# Designing an antibody Fv against an actinomycete carbonic anhydrase

The target is a carbonic anhydrase from Actinomycetes: MPSIDRLLDEAAAGAPNAAPVAADPRFDPALATAVVTCMDARIDVFALLGLRIGDAHVLRNAGGVITQDTLRGLVISQRLMGTRTIVVVHHTGCGMTNRTEDVFREEVRRDTGMRPQWAGEFMARDREVEELRQCFRRLRAEPLLPHGDDVRGYLYDMEACELVRVRPE

The starting Fv, with heavy (H:) and light (L:) chains each numbered sequentially: VH: EVQLVESGGGLVQPGGSLRLSCAASEFDLSDYEMSWVRQAPGKGLEWVSVIEIKTTFSYADSVKGRFTISRDSSKNTLYLQMNSLRAEDTAVYYCARASDTEGFDYWGQGTLVTVSS VL: DIQMTQPPSPLFASVGDRVTITCRASQSVSNYLAWYQQKPGKAPKLLIYKASSLQSGVPSRFSGSGSETEFTLTISSLQPDDFATYYCQQYLIQRATFGQGTKVEIK

Computed backbone of the complex, before any changes:
């Protein structure tokens, strides 16, 4: 069972999976695309979407939702690095559906003595399509995005290995 | 004018296999969402499967594991490989094109599949 | 999956009647709702897309309304050519689902 320490030592010794970065100074993703998805360790975003290195920005968080940090990343992606299309991928069996935000904040408060002040919500069980549609609404309503209306949404069924498109409003 | 022409239907025994074809003309089917939709005699429409790009496809639960959707862009043709056929698979099978805005805007004439002993 | 429900068939009507067919979705489909007409032995024909937009070549006596979970197809003055079965269908997600159909028959 490899540990992170072993992997980091091996990387420092010879970066065995590294490919040379082209001398071209351009940083723009080749597909002009940013992907937002869940941080779930079972998701290989590049394999799932058929992406090659350099094709897209990939942003991940708890649940694949549109947070303030996600928005800032997308604004940078579109305004500075030429992306236009946003792809949001949610998945079945997401760990963000197993309690409410209020319950989670109270658990943290009990343990630390401090109530979290972040803006956030756990996702509703069995409402994956509606959760994606809320992401579309959030992005479309964001005036700081030049292209908040070019959004593609997908639900990844982890058991069936099916990627199913959900249309925006 | 856009046309979709299905073929490959026929009579087959339970447990048998059949491959349906849908030839497209006047558009490149690789650029569109394509579906198979079936209709059992005297019944309503039932979606069967969809393909849009090589990594985006899905199947109705009733056919999952038995049917495979595919396409050959060099022939501009959509396929449905049907294995382990059952009597309840008896239906007219349509291929249909969709867009993001219009639903299924073009349909073929359908091809009849009959699964009978 | 999103279930689509139409009223029981058949719906009996006479030429000239205003005919209304309803469709209910088990969850919101926004306005991604299409209506199809089908005659015996023929493929379905798209009538209405995006809940209320009339497909090219479809007579103006057909109209659609509704959003989210409740939708209506209306034929303002039924013509002999309109005796057929009508299906609603959601296309919010690629796993399309149809209502069971409503057959309009002569009274």
């Amino acid at each position: 069972m490899p540990s992170i320490d072993r992997l980091l030592d091996e990387a420092a010794a010879g970066a065995p999976n590294a490919a040379p970065v082209a001398a071209d100074p351009r940083f723009d993703p080749a597909l002009a695309t940013a992907v937002v998805t869940c941080m779930d360790a079972r998701i290989d975003v590049f394999a799932l979407l058929g992406l090659r290195i350099g094709d897209a920005h990939v942003l991940r968080n708890a649940g694949g939702v549109i947070t303030q940090d996600t928005l800032r990343g997308l604004v940078i992606s579109q305004r500075l690095m030429g992306t236009r299309t946003i792809v949001v991928v949610h998945h079945t069996g997401c760990g963000m559906t197993n309690r409410t935000e209020d319950v989670f904040r109270e658990e943290v408060r009990r343990d630390t003595g401090m109530r979290p002040q972040w803006a956030g919500e756990f996702m509703a069980r069995d409402r994956e399509v509606e959760e994606l549609r809320q992401c579309f609404r959030r992005l479309r309503a964001e005036p700081l995005l030049p292209h908040g209306d070019d959004v593609r949404g997908y639900l990844y069924d982890m058991e069936a290995c099916e990627l199913v498109r959900v249309r925006p409003e | 004018e856009v046309q979709l022409v299905e073929s490959g239907g026929g009579l087959v025994q339970p447990g048998g296999s059949l491959r349906l074809s849908c030839a497209a003309s006047e558009f490149d089917l690789s650029d569109y969402e394509m579906s198979w939709v079936r209709q059992a005699p005297g019944k309503g429409l039932e979606w069967v499967s969809v393909i849009e790009i090589k990594t985006t496809f899905s199947y109705a639960d009733s056919v999952k594991g038995r049917f495979t959707i595919s396409r050959d862009s060099s022939k501009n043709t959509l396929y449905l490989q049907m294995n382990s056929l059952r009597a309840e698979d008896t239906a007219v099978y349509y291929c249909a094109r969709a867009s993001d805005t219009e639903g299924f805007d073009y349909w073929g004439q359908g091809t009849l599949v009959t699964v009978s002993s | 999956d999103i279930q689509m429900t139409q009223p029981p068939s058949p719906l009996f009507a006479s030429v000239g009647d205003r005919v209304t067919i309803t469709c209910r979705a088990s969850q919101s489909v926004s306005n991604y709702l299409a209506w199809y007409q089908q005659k015996p032995g023929k493929a379905p024909k798209l009538l209405i897309y995006k809940a209320s937009s009339l497909q090219s070549g479809v007579p103006s006596r057909f109209s659609g309304s509704g959003s989210e979970t409740e939708f209506t197809l209306t034929i303002s003055s039924l013509q002999p050519d309109d005796f057929a079965t009508y299906y609603c269908q959601q296309y919010l997600i690629q796993r399309a689902t149809f209502g069971q159909g409503t057959k309009v028959e002569i009274k």

All structures and binding effects described here are computed, not measured.

## The light-chain loops and CDR-H2

The first design mutates H:Thr55 to Ile, H:Phe57 to Pro, L:Tyr32 to Glu and L:Arg95 to Ile. It is predicted to fall far short of the reference, meaning the best design so far, here the starting Fv. No reliable complex emerges, so only the old contacts offer clues. L:Tyr32 lies against target Arg167 and Pro168, and L:Arg95 forms a salt bridge with target Glu162. Losing the ring or the charge could be costly, and proline could distort CDR-H2.

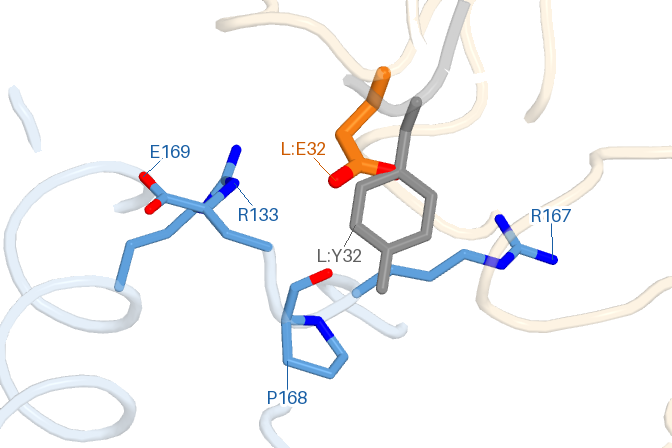
L:Tyr32 to Glu beside target Arg167, Pro168 and Glu169, with the old side chain gray, the new one orange and target residues blue. Only one of the repeated predictions is pictured each time, with dashes for its possible hydrogen bonds; only those that persist from model to model count as bonds in the text.

Carrying H:Asp28 to Thr, H:Thr56 to Leu, H:Ser58 to Thr and L:Gln94 to Thr, the Fv is expected to attach about as firmly as the reference, which stays. H:Leu56 rests more fully against target Tyr154 and Leu163, while H:Thr58 trades a hydrogen bond to target Glu162 for one to the Leu163 backbone. L:Thr94 preserves the hydrogen bonding to the backbone of target Arg165, suggesting that a shorter polar side chain can serve there.

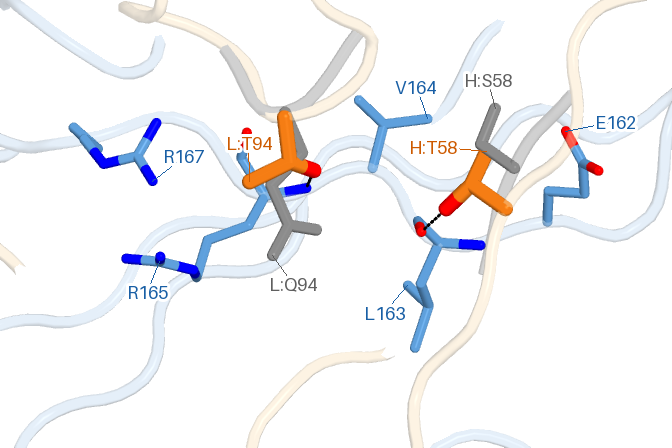
L:Gln94 to Thr and H:Ser58 to Thr, with target Glu162, Leu163 and Arg165.

For the design with H:Glu33 to Asp, H:Phe57 to Val, L:Tyr91 to Glu and L:Ile93 to Tyr, predicted affinity falls steeply, and the Fv cannot be placed with confidence. In the reference, H:Glu33 pairs with target Arg167 and L:Tyr91 lies against it. Aspartate may be too short to reach, glutamate lacks the ring, and tyrosine may crowd the spot where L:Ile93 meets target Val129 and Val166. These possibilities cannot be separated.

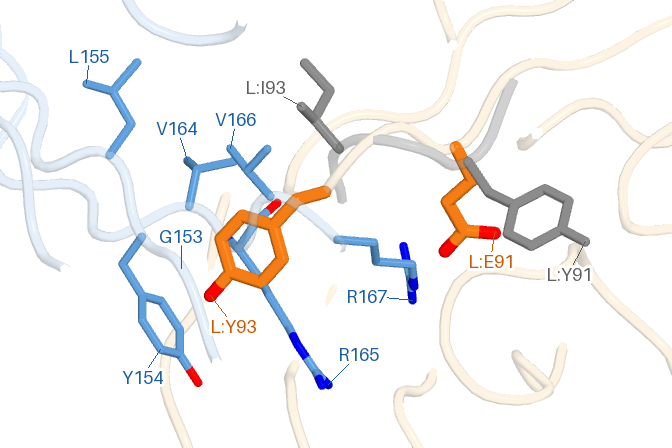
L:Ile93 to Tyr and L:Tyr91 to Glu, overlaid on the reference pose near target Val164, Arg165, Val166 and Arg167.

Calculations indicate that L:Ile93 to Gly, on its own, strongly disfavors complex formation, leaving no dependable pose. Glycine removes the side chain that covers target Val129 and Val166. It probably also loosens CDR-L3, where the flanking residues hydrogen-bond to the target backbone.

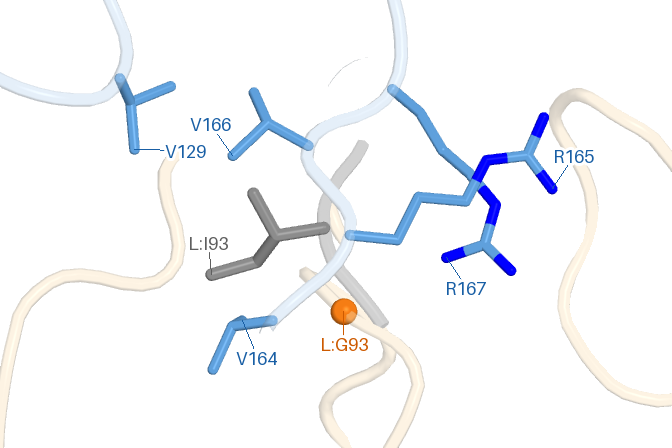
L:Ile93 to Gly, with target Val129 and Val166.

The Fv bearing H:Thr55 to Ile, H:Ser58 to Phe, H:Tyr59 to Phe and L:Ser28 to Val is predicted to underperform the reference by a wide margin, with no convincing bound structure. Both serines make hydrogen bonds in the reference, H:Ser58 to target Glu162 and L:Ser28 to target Arg133. Nonpolar side chains cannot replace those bonds, which may account for part of the loss.

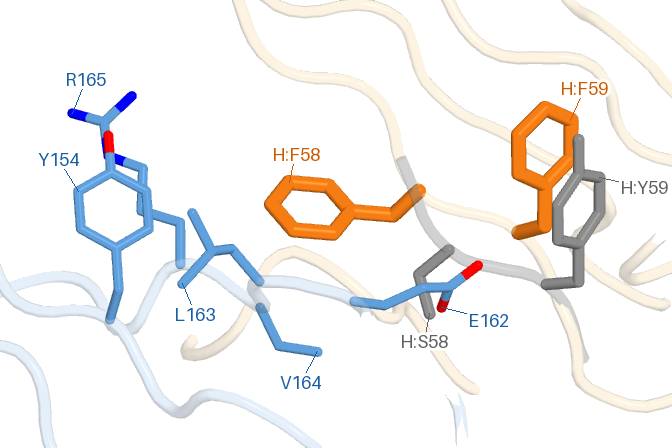
H:Ser58 to Phe and H:Tyr59 to Phe, with target Tyr154, Glu162 and Leu163.

With H:Thr55 to His, modelled attachment is about as firm as before, and the starting Fv remains the reference. Threonine only grazes target Leu48 and Leu163, and histidine does the same while also brushing Ala47. This position seems to sit at a tolerant rim.

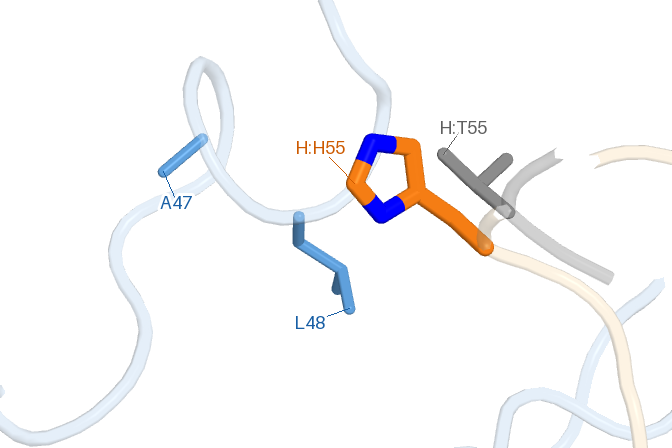
H:Thr55 to His, with target Ala47 and Leu48.

## Along the target from Leu163 to Glu169

For the L:Gln94 to Asn design, predicted affinity rises, making it the new reference. Asparagine offers the same amide on a shorter stem and keeps the same contacts with target Arg165. Elsewhere, H:Thr56 settles against target Leu163. The shorter side chain may be easier to hold in place, but its contacts do not explain the gain.

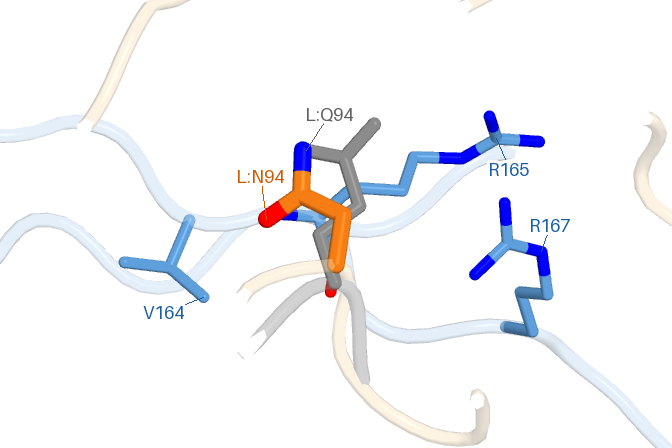
L:Gln94 to Asn, with target Val164, Arg165 and Arg167.

Calculations indicate that adding L:Ser30 to Gly and L:Tyr32 to Phe favors complex formation, and both carry forward. Hydrogen bonds to target Arg133 and the Pro168 backbone disappear with the hydroxyls, and H:Thr56 loses contact with target Tyr154. However, L:Phe32 now lies along target Glu169 as well as Arg167 and Pro168. A better seated ring may outweigh hydrogen bonds that water can replace, though neither mutation is tested alone.

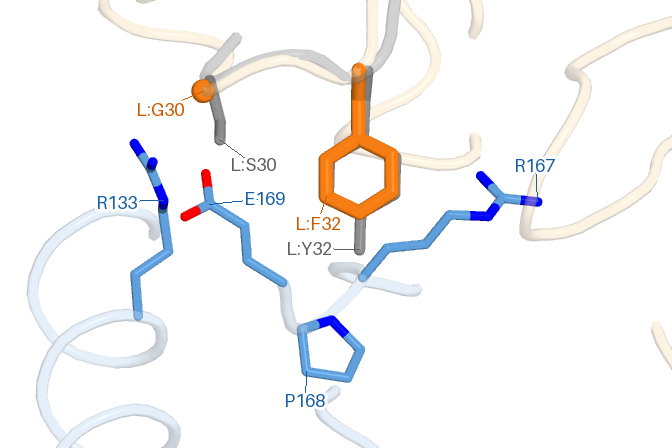
L:Tyr32 to Phe and L:Ser30 to Gly, with target Arg133, Arg167, Pro168 and Glu169.

The design bearing H:Thr55 to Val, H:Thr56 to Val, H:Phe57 to Ile and H:Ala98 to Met is predicted to outperform the reference, and replaces it. H:Val56 covers target Tyr154 as well as Leu163, while H:Val55 and H:Ile57 make only glancing contact. Valine resembles threonine with a methyl in place of the hydroxyl, which plausibly suits this hydrophobic patch. In CDR-H3, H:Met98 presses against target Arg167 as L:Tyr91 ceases to, so either heavy-chain loop could contribute.

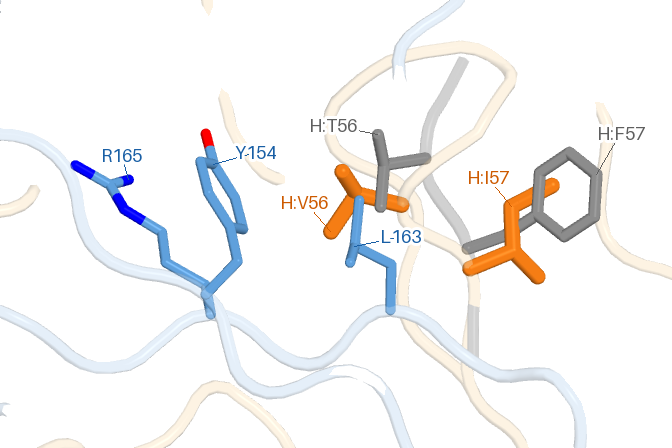
H:Thr56 to Val and H:Phe57 to Ile, with target Tyr154, Leu163 and Arg165.

Carrying L:Asn31 to Ser and L:Ile93 to Thr, the Fv is expected to hold on about equally well, so the reference is unchanged. L:Thr93 only skims target Val129 and Val166, L:Ser31 brushes target Glu169, and framework L:Glu68 gains a salt bridge with target Arg133. Set beside the glycine result, this suggests that a β-branched residue at L:93 matters partly for loop shape.

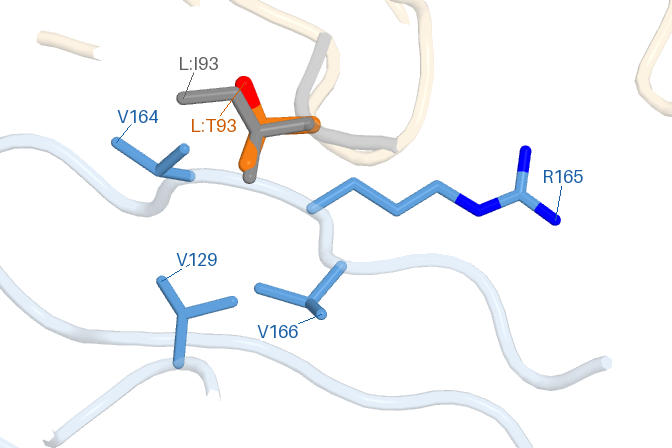
L:Ile93 to Thr, with target Val129, Val164, Arg165 and Val166.

For the design with L:Phe32 to Tyr and L:Asn94 to Ile, computed affinity drops far below that of the reference. Tyrosine regains its hydrogen bond to target Pro168 but gives up contact with Glu169. L:Ile94 reaches target Val164 and keeps the main-chain pairing with Arg165, yet its side chain cannot hydrogen-bond to that backbone. Since earlier references tolerate tyrosine, isoleucine is the likelier main cause, though both may contribute.

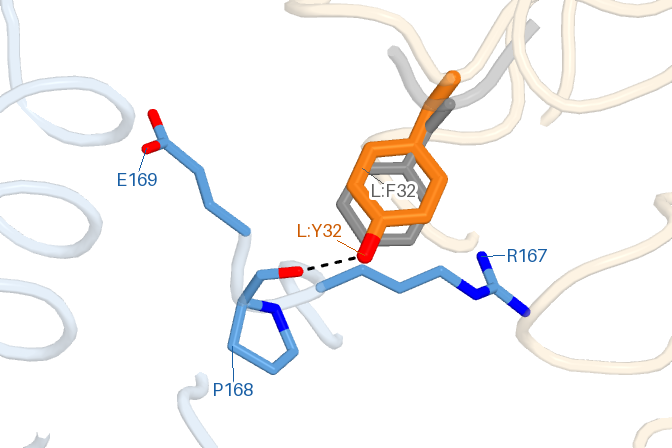
L:Phe32 to Tyr, with target Arg167, Pro168 and Glu169.

## Around target Arg133, Arg152 and Glu162

By calculation, H:Ile53 to Ser, H:Lys54 to Asp, L:Val29 to Ile and L:Ile93 to Thr together favor complex formation, giving a new reference. Neither heavy-chain position makes lasting contact with the target, and both light-chain residues touch it only lightly. Nearby, however, H:Glu52 gains a salt bridge with target Arg152 while losing its packing against Arg165. Replacing lysine with aspartate may suit this arginine-rich surface or shift the loop, an indirect effect that is not isolated here.

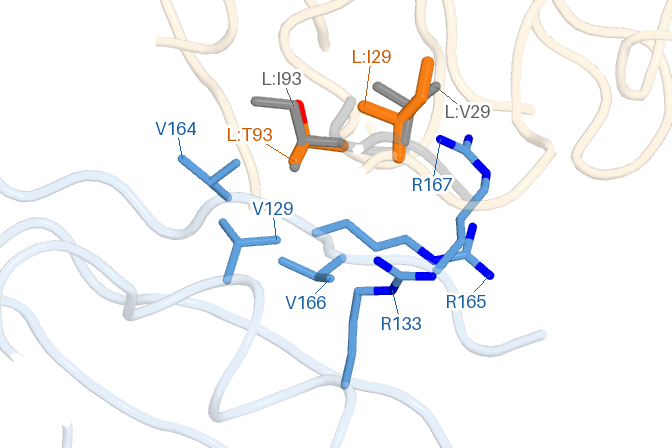
L:Ile93 to Thr and L:Val29 to Ile, with target Val129, Arg133 and Val166.

The Fv bearing L:Ser28 to Gly, L:Gly30 to Asp, L:Leu92 to Arg and L:Thr93 to Ile is predicted to underperform this reference. L:Asp30 forms a salt bridge with target Arg133, and L:Ile93 again covers target Val129 and Val166. Against that, L:Arg92 brings a positive charge close to target Arg133, the hydrogen bonds from L:Ser28 vanish, and H:Glu52 loses its bridge to target Arg152. The costs apparently outweigh the gains.

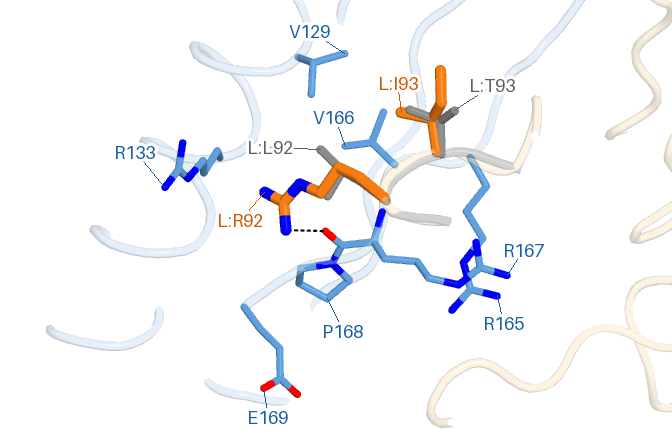
L:Leu92 to Arg and L:Thr93 to Ile, with target Val129, Arg133, Val166 and Arg167.

Carrying H:Val56 to Leu, L:Ile29 to Trp, L:Phe32 to Asn and L:Arg95 to Trp, the Fv is expected to attach far less firmly, and no trustworthy pose is found. Leucine at H:56 is tolerated in the second design, so suspicion falls on the light chain. It loses the ring against target Pro168 and the salt bridge to target Glu162, and must accommodate bulky tryptophans.

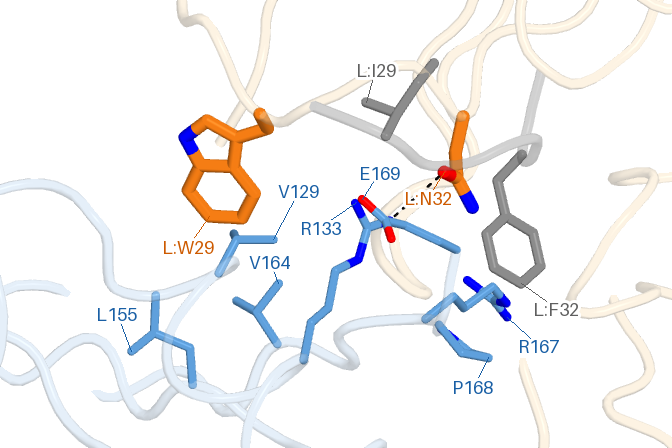
L:Phe32 to Asn and L:Ile29 to Trp, with target Arg133, Arg167, Pro168 and Glu169.

For the design with H:Tyr59 to Lys, L:Phe32 to Ser, L:Asn94 to Leu and L:Arg95 to Ala, predicted affinity falls sharply, and the bound arrangement is uncertain. H:Tyr59 bonds to target Glu162 through its backbone, which lysine could in principle also do. The light-chain mutations remove a ring, an amide and a charge that all contact the target, so any of them could be responsible.

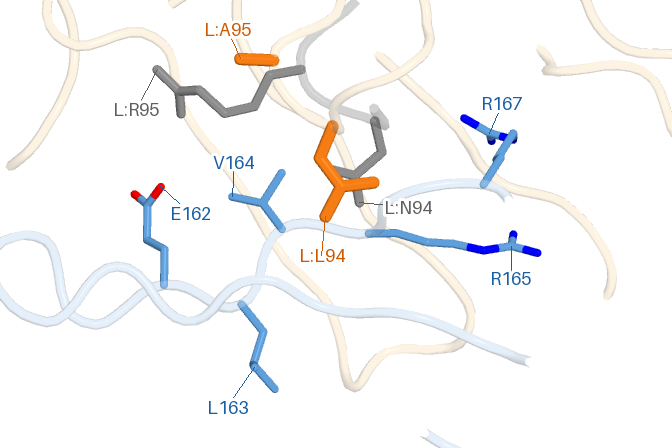
L:Asn94 to Leu and L:Arg95 to Ala, overlaid on the reference pose near target Glu162, Val164 and Arg165.

## The whole interface

The best design is the twelfth, predicted to bind far better than the start. Its heavy chain carries H:Ile53 to Ser, H:Lys54 to Asp, H:Thr55 to Val, H:Thr56 to Val, H:Phe57 to Ile and H:Ala98 to Met. Its light chain carries L:Val29 to Ile, L:Ser30 to Gly, L:Tyr32 to Phe, L:Ile93 to Thr and L:Gln94 to Asn.

Its sequence is: VH: EVQLVESGGGLVQPGGSLRLSCAASEFDLSDYEMSWVRQAPGKGLEWVSVIESDVVISYADSVKGRFTISRDSSKNTLYLQMNSLRAEDTAVYYCARMSDTEGFDYWGQGTLVTVSS VL: DIQMTQPPSPLFASVGDRVTITCRASQSIGNFLAWYQQKPGKAPKLLIYKASSLQSGVPSRFSGSGSETEFTLTISSLQPDDFATYYCQQYLTNRATFGQGTKVEIK

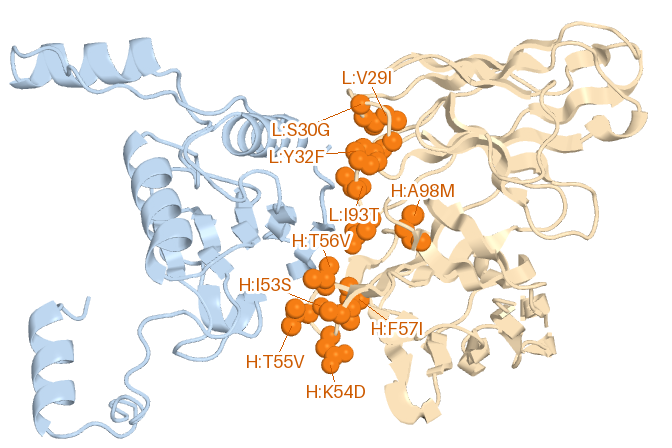
The final complex, with the target pale blue, the Fv pale orange and side chains that differ from the start as orange spheres.

The predictions favor a CDR-L3 that pairs its backbone with target Arg165 and Arg167. That loop does best with a short polar side chain at L:94, preferably Asn, and a β-branched Thr or Ile at L:93. Around it, the favored design has nonpolar packing: L:Leu92 against target Val129 and Val166, L:Phe32 over target Pro168, and valines at H:55 and H:56 against target Leu49, Tyr154 and Leu163.

The predictions also favor matched charges and polar partners. Acidic H:Glu33, H:Glu52 and H:Asp100 face the cluster of target Arg152, Arg165 and Arg167. L:Arg95, H:Lys64 and H:Ser58 hold target Glu162, while L:Ser28 hydrogen-bonds to target Arg133.

The clearest thing to avoid is glycine at L:93. Combined mutations also argue, less directly, against a nonpolar residue at L:94, a positive charge beside target Arg133, and removing the ring at L:32 or the arginine at L:95.